# Minibinder variants against nucleoside diphosphate kinase

The target was nucleoside diphosphate kinase from Agaricomycotina.

Target sequence: MSTSRTDILISIKPEHMARIVSRVKDHEFRGYLIPPTVERMWFYVSSPQQSLAYVARVSGPKKPGELSTDGQGNAEFNAMNTGEKAGYAYEVLRLWEIKRPLGLERMRRECGAGAPRRWVWLKRAVREAVGEEGEWERLF

Starting binder sequence: MARLANTNLSRRERRRVVARLIREDLAAFRAEEGRRRGLRGPLPVHEVDSRLMFRFLQAFHRRYGVPKGEALAVYEDVADEVNEEELAAR

Here is the predicted structure of the unmutated complex.
């Protein structure tokens, strides 16, 4: 049984990821609650990239009305009706680019891991395959 | 206006209905956005940013009564499917 509940593998579209890298977008929006113990999102960038390419330190779940309106989509998220099963937002606080992204083929073959549909706990094998923070570039 | 909030559908059946409605309405939304921008076709789904997505979801909620969080989660799945289809087309 894993005792770590701080890291998840989660899918993101390439264009959304690019907007986070450029800092146009500073929150990820999801219709589901991610456990508040999660500190890092490991971004699997979906087709056509199909690779685990970024690691982010993230906030806990935020509700409508809690976001600064500076980032793309934040004002619109804040305008969502609270208390009626509204979605959640997760601020991207720090971002690293994995210099050697872990492609889907290697994830499957070497780690027994597929592209996540939503999110999954980060498998130890995946964590080990991407190396350590010294092998990543901090973007912000 | 069609309302889904009070139906007796199973969770799985409800998801399929919501996904179909999102796919249909999103196609219309993207076609209109493409026209607004002068594109030859609909706005590609990968160009629907978070601002446009929430505008769509607000309109979708107003039309069908599906809670915004539920619609957002299903939207994510539908958008992934549409994106794969658009990548596969040529």

All structures and outcomes below were computed from models of the binding interface, not measured.

## Round 1: Leu72→Lys

Leu72, in the binder's third helix, rested against target Arg30 and Gly31. Replacing it with lysine was predicted to weaken binding severely, and the starting design remained the reference, the best so far. The variant could not be placed reliably on the target, plausibly because a charged amine is costly to bury where a hydrophobic side chain had been.

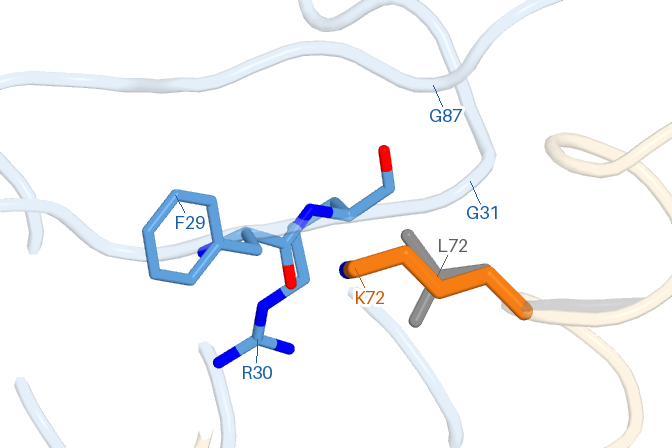
Leu72→Lys overlaid on the reference pose, with the old side chain in gray, the new one in orange and target Phe29, Arg30, Gly31 and Gly87 in blue. The close-ups each come from a single predicted structure, whose polar contacts are dashed; the description keeps to bonds found in a majority of the models.

## Round 2: Pro67→Val

Binder Pro67 lay in the loop before helix 3 and only grazed target Glu84 and Lys85. The valine variant ranked far worse. No dependable binding mode emerged, which such light contacts do not explain. Proline restricts the backbone, so it may have held the loop in a shape that positioned the following helix.

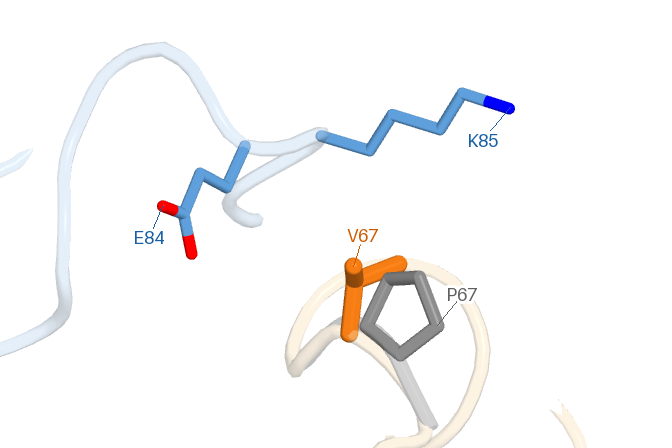
Pro67→Val overlaid on the reference pose beside target Glu84 and Lys85.

## Round 3: Gly69→Thr

Near the start of helix 3, binder Gly69 shared a main-chain hydrogen bond with target Lys85. With threonine here, the design was expected to be a much weaker binder.

That bond survived, and threonine added another to the Lys85 backbone while leaning on target Lys85 and Ala86. The contacts therefore do not account for the result. Threonine branches right next to the backbone, which may have strained the helix or its close approach to the target.

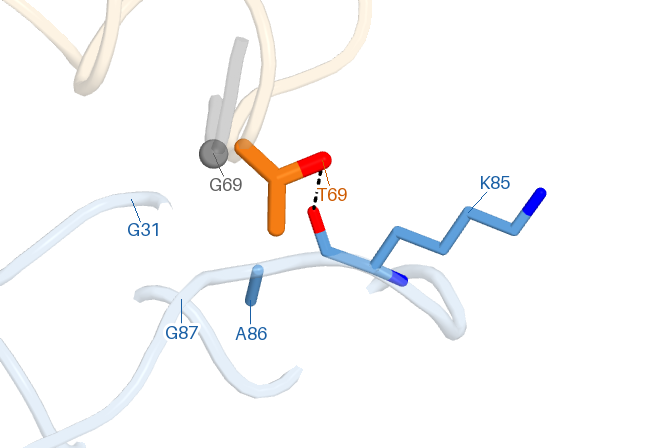
Gly69→Thr with target Gly31, Lys85, Ala86 and Gly87.

## Round 4: Gly69→Gln

The same binder glycine, with its backbone bond to target Lys85, was next replaced by glutamine. This variant ranked about level with the reference and was not carried forward.

Glutamine kept the bond, formed another to the backbone of target Gly31, and lay against Gly31 and the target stretch from Lys85 to Tyr88. Binder Asn83 also reached target Lys13. Since a longer side chain was tolerated, threonine's problem was probably its shape rather than its size.

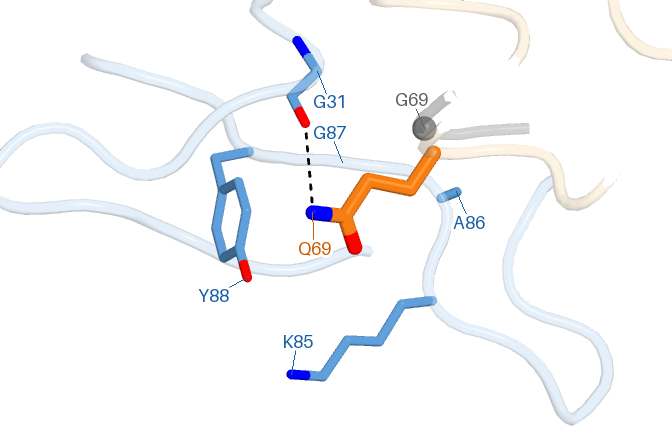
Gly69→Gln with target Gly31, Lys85, Ala86, Gly87 and Tyr88.

## Round 5: Glu47→Asp

Glu47, in the binder loop before helix 2, made only marginal contact with target Arg19. Shortening it to aspartate left predicted binding essentially unchanged, so the reference stood. Aspartate brushed the same arginine just as lightly, suggesting that the exact reach of this acidic group mattered little.

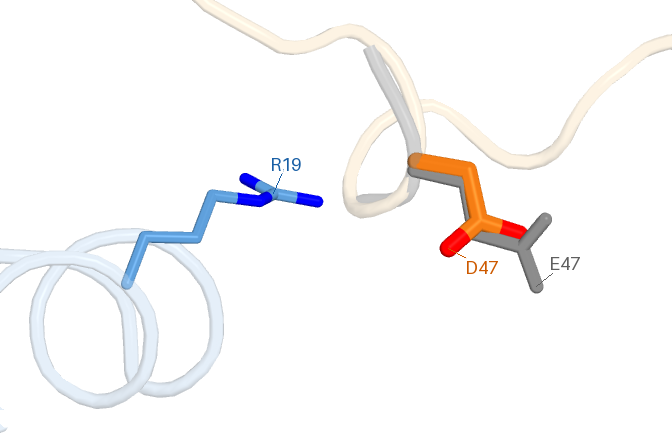
Glu47→Asp beside target Arg19.

## Round 6: Leu72→Phe

Binder Leu72, which touched target Arg30 and Gly31, was exchanged for phenylalanine. The replacement was predicted to strengthen binding, and the variant became the reference.

The ring retained both contacts and extended to target Phe29 and Gly87. Glycines leave their backbone exposed, and a flat aromatic ring probably covered that surface more fully than leucine, without the burial cost of lysine.

Elsewhere, binder Lys68 and Glu76 gained hydrogen bonds to the backbones of target Met80 and Gly31, respectively, and binder Asn83 met target Lys13. Farther along the helix, binder Glu84 lost its hydrogen bond to target Ser47, and binder Leu87 lost contact with target Pro48.

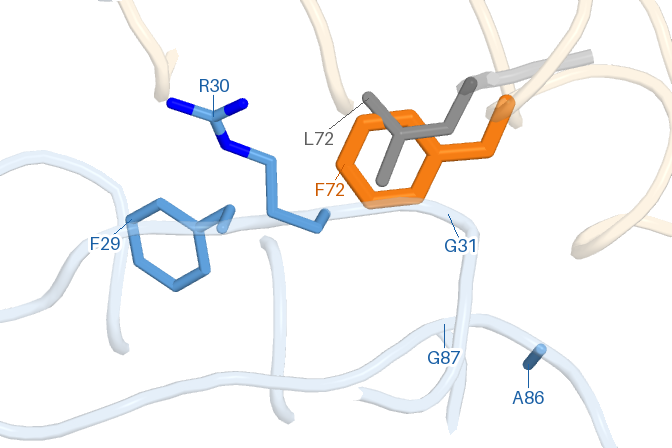
Leu72→Phe with target Phe29, Arg30, Gly31, Ala86 and Gly87.

## Round 7: Ser50→Val

In helix 2, binder Ser50 hydrogen-bonded to target Lys25 and sat against target Phe29. Valine ranked worse than the new reference and was dropped.

It touched target Phe29, Gln72 and Gly73 but had no hydroxyl to offer Lys25. Binder Arg51 gained contact with target Gln72, and binder Glu76 formed a salt bridge with target Arg30, while one between binder Glu47 and target Arg19 disappeared. The added contacts apparently did not compensate for the lost polar ones.

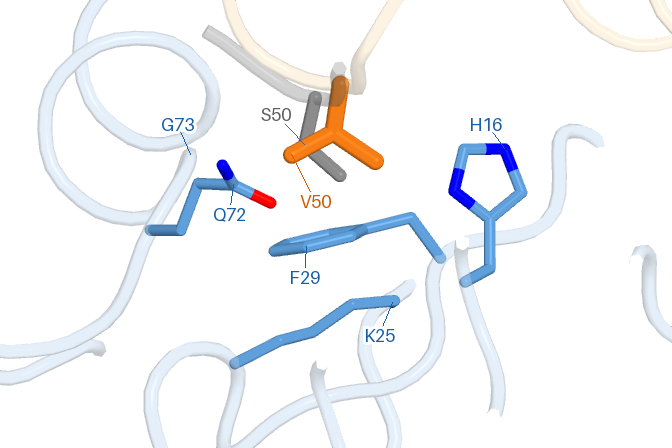
Ser50→Val with target His16, Lys25, Phe29, Gln72 and Gly73.

## Round 8: Asp49→Arg

Binder Asp49, just before helix 2, lay against target Gln72 and hydrogen-bonded to it. Arginine was predicted to weaken binding greatly. The model gave no trustworthy placement for this variant. With target Lys13 and Arg19 nearby, a long, positive side chain probably met both repulsion and crowding.

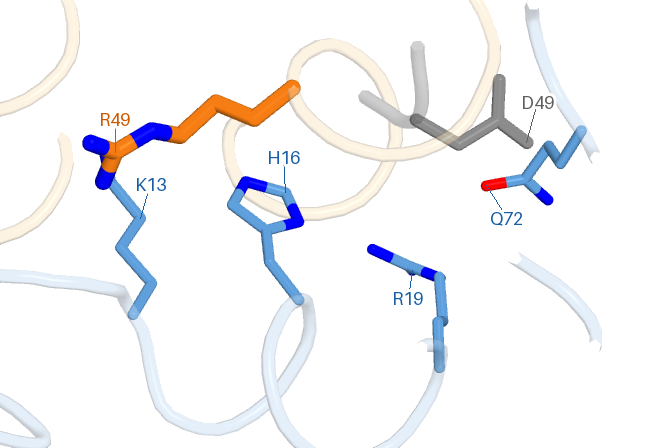
Asp49→Arg overlaid on the reference pose near target Lys13, His16, Arg19 and Gln72.

## Round 9: Asn83→Gln

Late in helix 3, binder Asn83 rested on target Lys13. Lengthening it to glutamine gave what was expected to be a weaker binder.

Glutamine still touched only Lys13. Binder Glu84 and Leu87 recovered their contacts with target Ser47 and Pro48, but binder His46 lost its hydrogen bond to target Glu15, binder Glu47 its salt bridge to target Arg19, and binder Gln58 its bond to the backbone of target Glu76. The binder may have shifted in a way that helped one end of the interface at the other's expense.

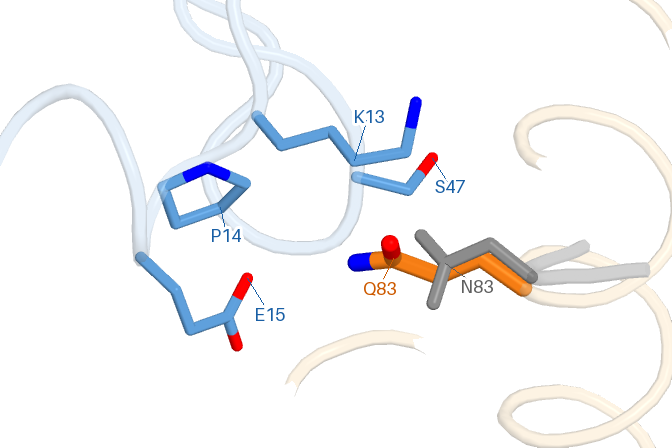
Asn83→Gln with target Lys13, Pro14, Glu15 and Ser47.

## Round 10: Asp77→Ile

In the reference, Asp77 of the binder's third helix formed a salt bridge with target Arg118. Isoleucine made no appreciable difference to the ranking and was not kept. It found no lasting partner on the target, and the bond from binder His46 to target Glu15 was also lost. The salt bridge was probably worth little, as is common when water competes for the charges.

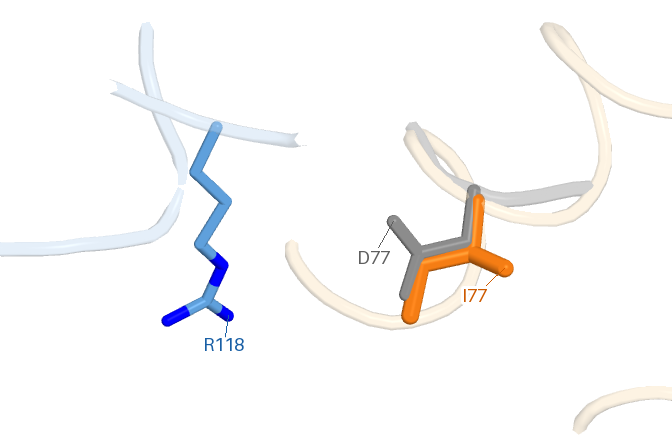
Asp77→Ile beside target Arg118.

## Round 11: Asn83→Tyr

Binder Asn83, still resting on target Lys13, was this time replaced by tyrosine. The variant ranked better and became the reference, now carrying both Phe72 and Tyr83.

Tyrosine stayed against Lys13 and added a hydrogen bond to the backbone of target Ser47. Binder His46 traded its bond to target Glu15 for a backbone hydrogen bond with target Arg19. A rigid ring can lie along a lysine's hydrocarbon chain while holding its hydroxyl farther out, which may explain why tyrosine outperformed both amides.

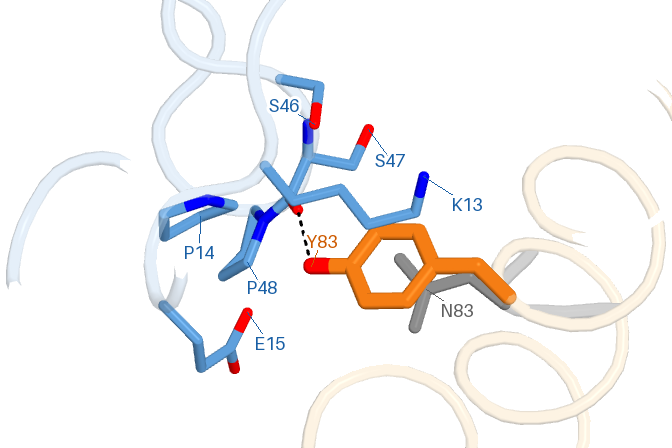
Asn83→Tyr with target Lys13, Pro14, Glu15, Ser46, Ser47 and Pro48.

## Round 12: Phe54→Glu

From helix 2, binder Phe54 nestled among target Phe29, Glu76, Phe77 and Met80. A large loss of binding was predicted for glutamate, and no convincing complex was obtained. The likely cause was a charge entering a mostly hydrophobic patch, next to a target glutamate that would repel it.

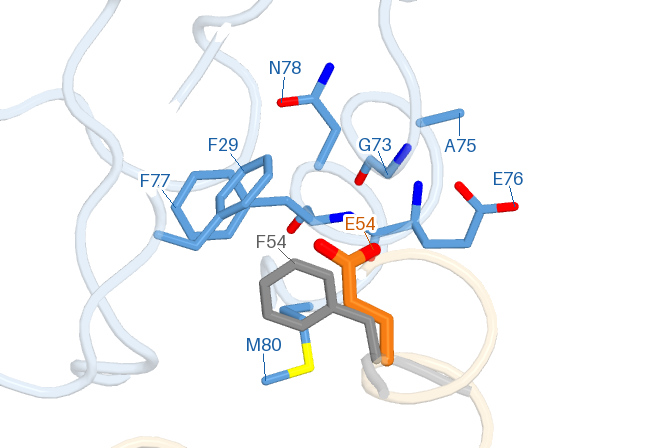
Phe54→Glu overlaid on the reference pose among target residues including Phe29, Glu76, Phe77 and Met80.

## Round 13: Val74→Ile

Binder Val74, in helix 3, had no persistent contact with the target. The isoleucine variant was expected to bind about as well as the reference, which stayed in place. Isoleucine did not engage the target either, so the extra methyl group probably mattered little. Binder Tyr83 picked up contact with target Pro14 and a hydrogen bond to target Glu15, without evident benefit.

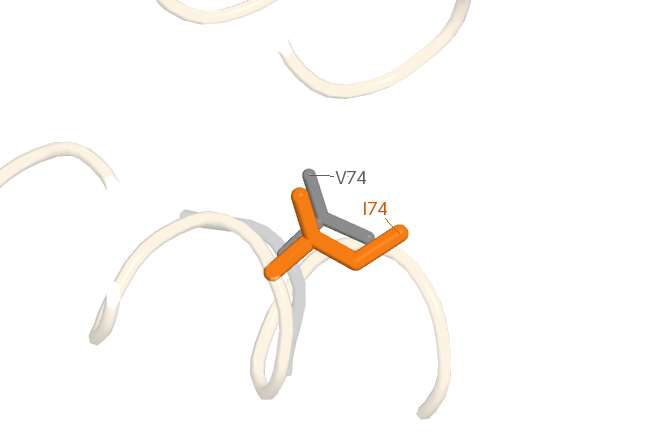
Val74→Ile, with no target residue near enough to be drawn.

## Round 14: Lys68→Arg

At the beginning of helix 3, binder Lys68 lay against target Met80 and Ala86 and hydrogen-bonded to the Met80 backbone. Arginine ranked about the same, so lysine was retained.

Arginine touched target Met80, Thr82 and Ala86, and exchanged the Met80 bond for a salt bridge and a backbone hydrogen bond with target Glu84. Binder Gln58 bonded to the backbone of target Ala79 and binder Asp77 paired with target Arg117, while binder Leu57 left target Met80. These gains and losses seem to have cancelled out.

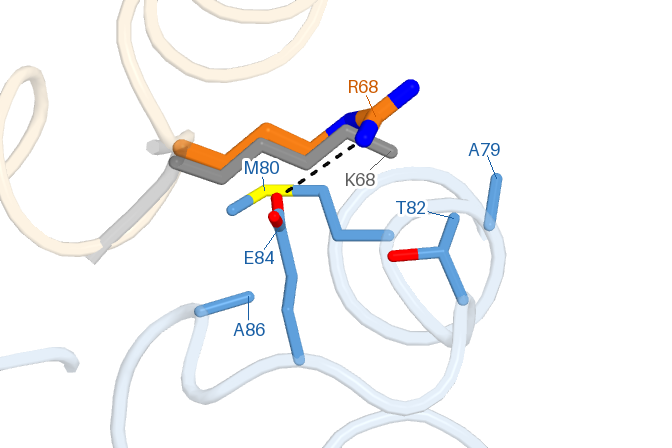
Lys68→Arg with target Ala79, Met80, Thr82, Glu84 and Ala86.

## Round 15: Phe54→Ser

Serine took the place of the binder ring that contacted target Phe29, Glu76, Phe77 and Met80. This design ranked far below the reference, and its position on the target was uncertain. Serine is uncharged, so repulsion alone could not explain the sensitivity of this site. Losing the hydrophobic ring was probably enough.

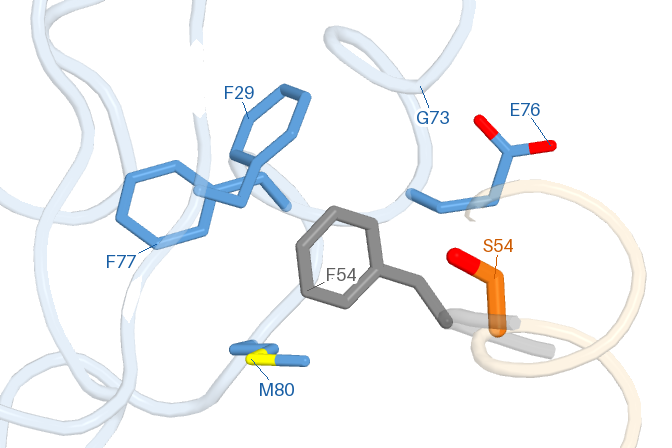
Phe54→Ser with target Phe29, Gly73, Glu76, Phe77 and Met80.

## Round 16: Phe54→Val

Binder Phe54, in the same patch around target Phe29, Phe77 and Met80, was then changed to valine. The result was expected to be a far weaker binder, and no reliable docking arrangement was found. Hydrophobicity alone was apparently insufficient: valine is short, lacks an aromatic face and is less comfortable in a helix.

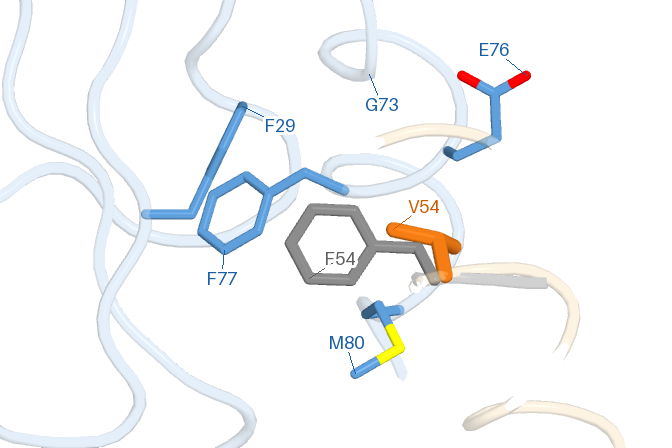
Phe54→Val overlaid on the reference pose with target Phe29, Gly73, Glu76, Phe77 and Met80.

## Round 17: Ala73→Asp

Binder Ala73, in helix 3, only skimmed target Gly31 and Arg118. Aspartate was predicted to neither strengthen nor weaken binding appreciably, and the reference was unchanged. It made a salt bridge and a backbone hydrogen bond with Arg118, while binder Asp77 paired with target Arg117. As in round 10, charge pairing with these loop arginines appeared to count for little.

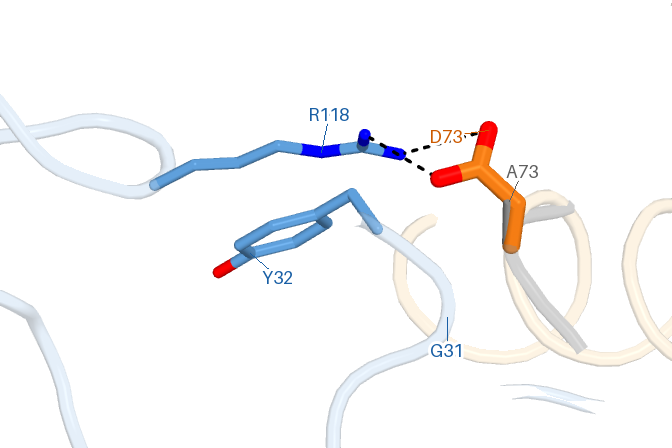
Ala73→Asp with target Gly31, Tyr32 and Arg118.

## The best design and what the target wants

The best design carried Leu72→Phe + Asn83→Tyr. It ranked far better than the start, and its interface was predicted with confidence.

Final binder sequence: MARLANTNLSRRERRRVVARLIREDLAAFRAEEGRRRGLRGPLPVHEVDSRLMFRFLQAFHRRYGVPKGEAFAVYEDVADEVYEEELAAR

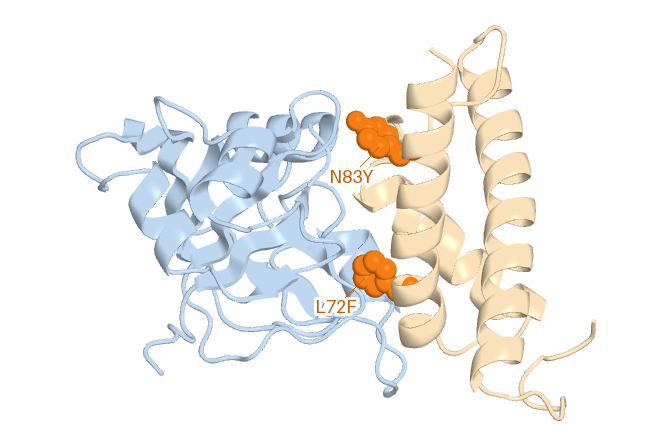
The whole final complex, with the target in pale blue, the binder in pale orange and the side chains from Leu72→Phe + Asn83→Tyr as orange spheres.

The predictions favor a binder anchored by aromatic side chains. Binder position 54 calls for phenylalanine against target Phe29, Phe77 and Met80, since charged, small polar and small hydrophobic replacements all ranked far worse. Binder position 72 prefers a hydrophobic ring over target Phe29, Arg30, Gly31 and Gly87, with leucine second and lysine far behind. At binder position 83, tyrosine is favored over asparagine and glutamine, probably because it can rest on target Lys13 and also reach the backbone of target Ser47.

Around those anchors, the models favor keeping the binder's short polar Asp49 and Ser50, which hydrogen-bond to target Gln72 and Lys25, along with Pro67 in its loop. Binder position 69 accepts glycine or glutamine beside the backbone of target Lys85. Replacements to avoid in the binder include arginine at 49, valine at 50 or 67, and threonine at 69.

The predictions give little reward for extra salt bridges to target Glu84, Arg117 or Arg118, or for conservative replacements at binder positions 47 and 74. They favor well-fitted aromatic rings and preserved hydrogen bonds over simply adding contacts.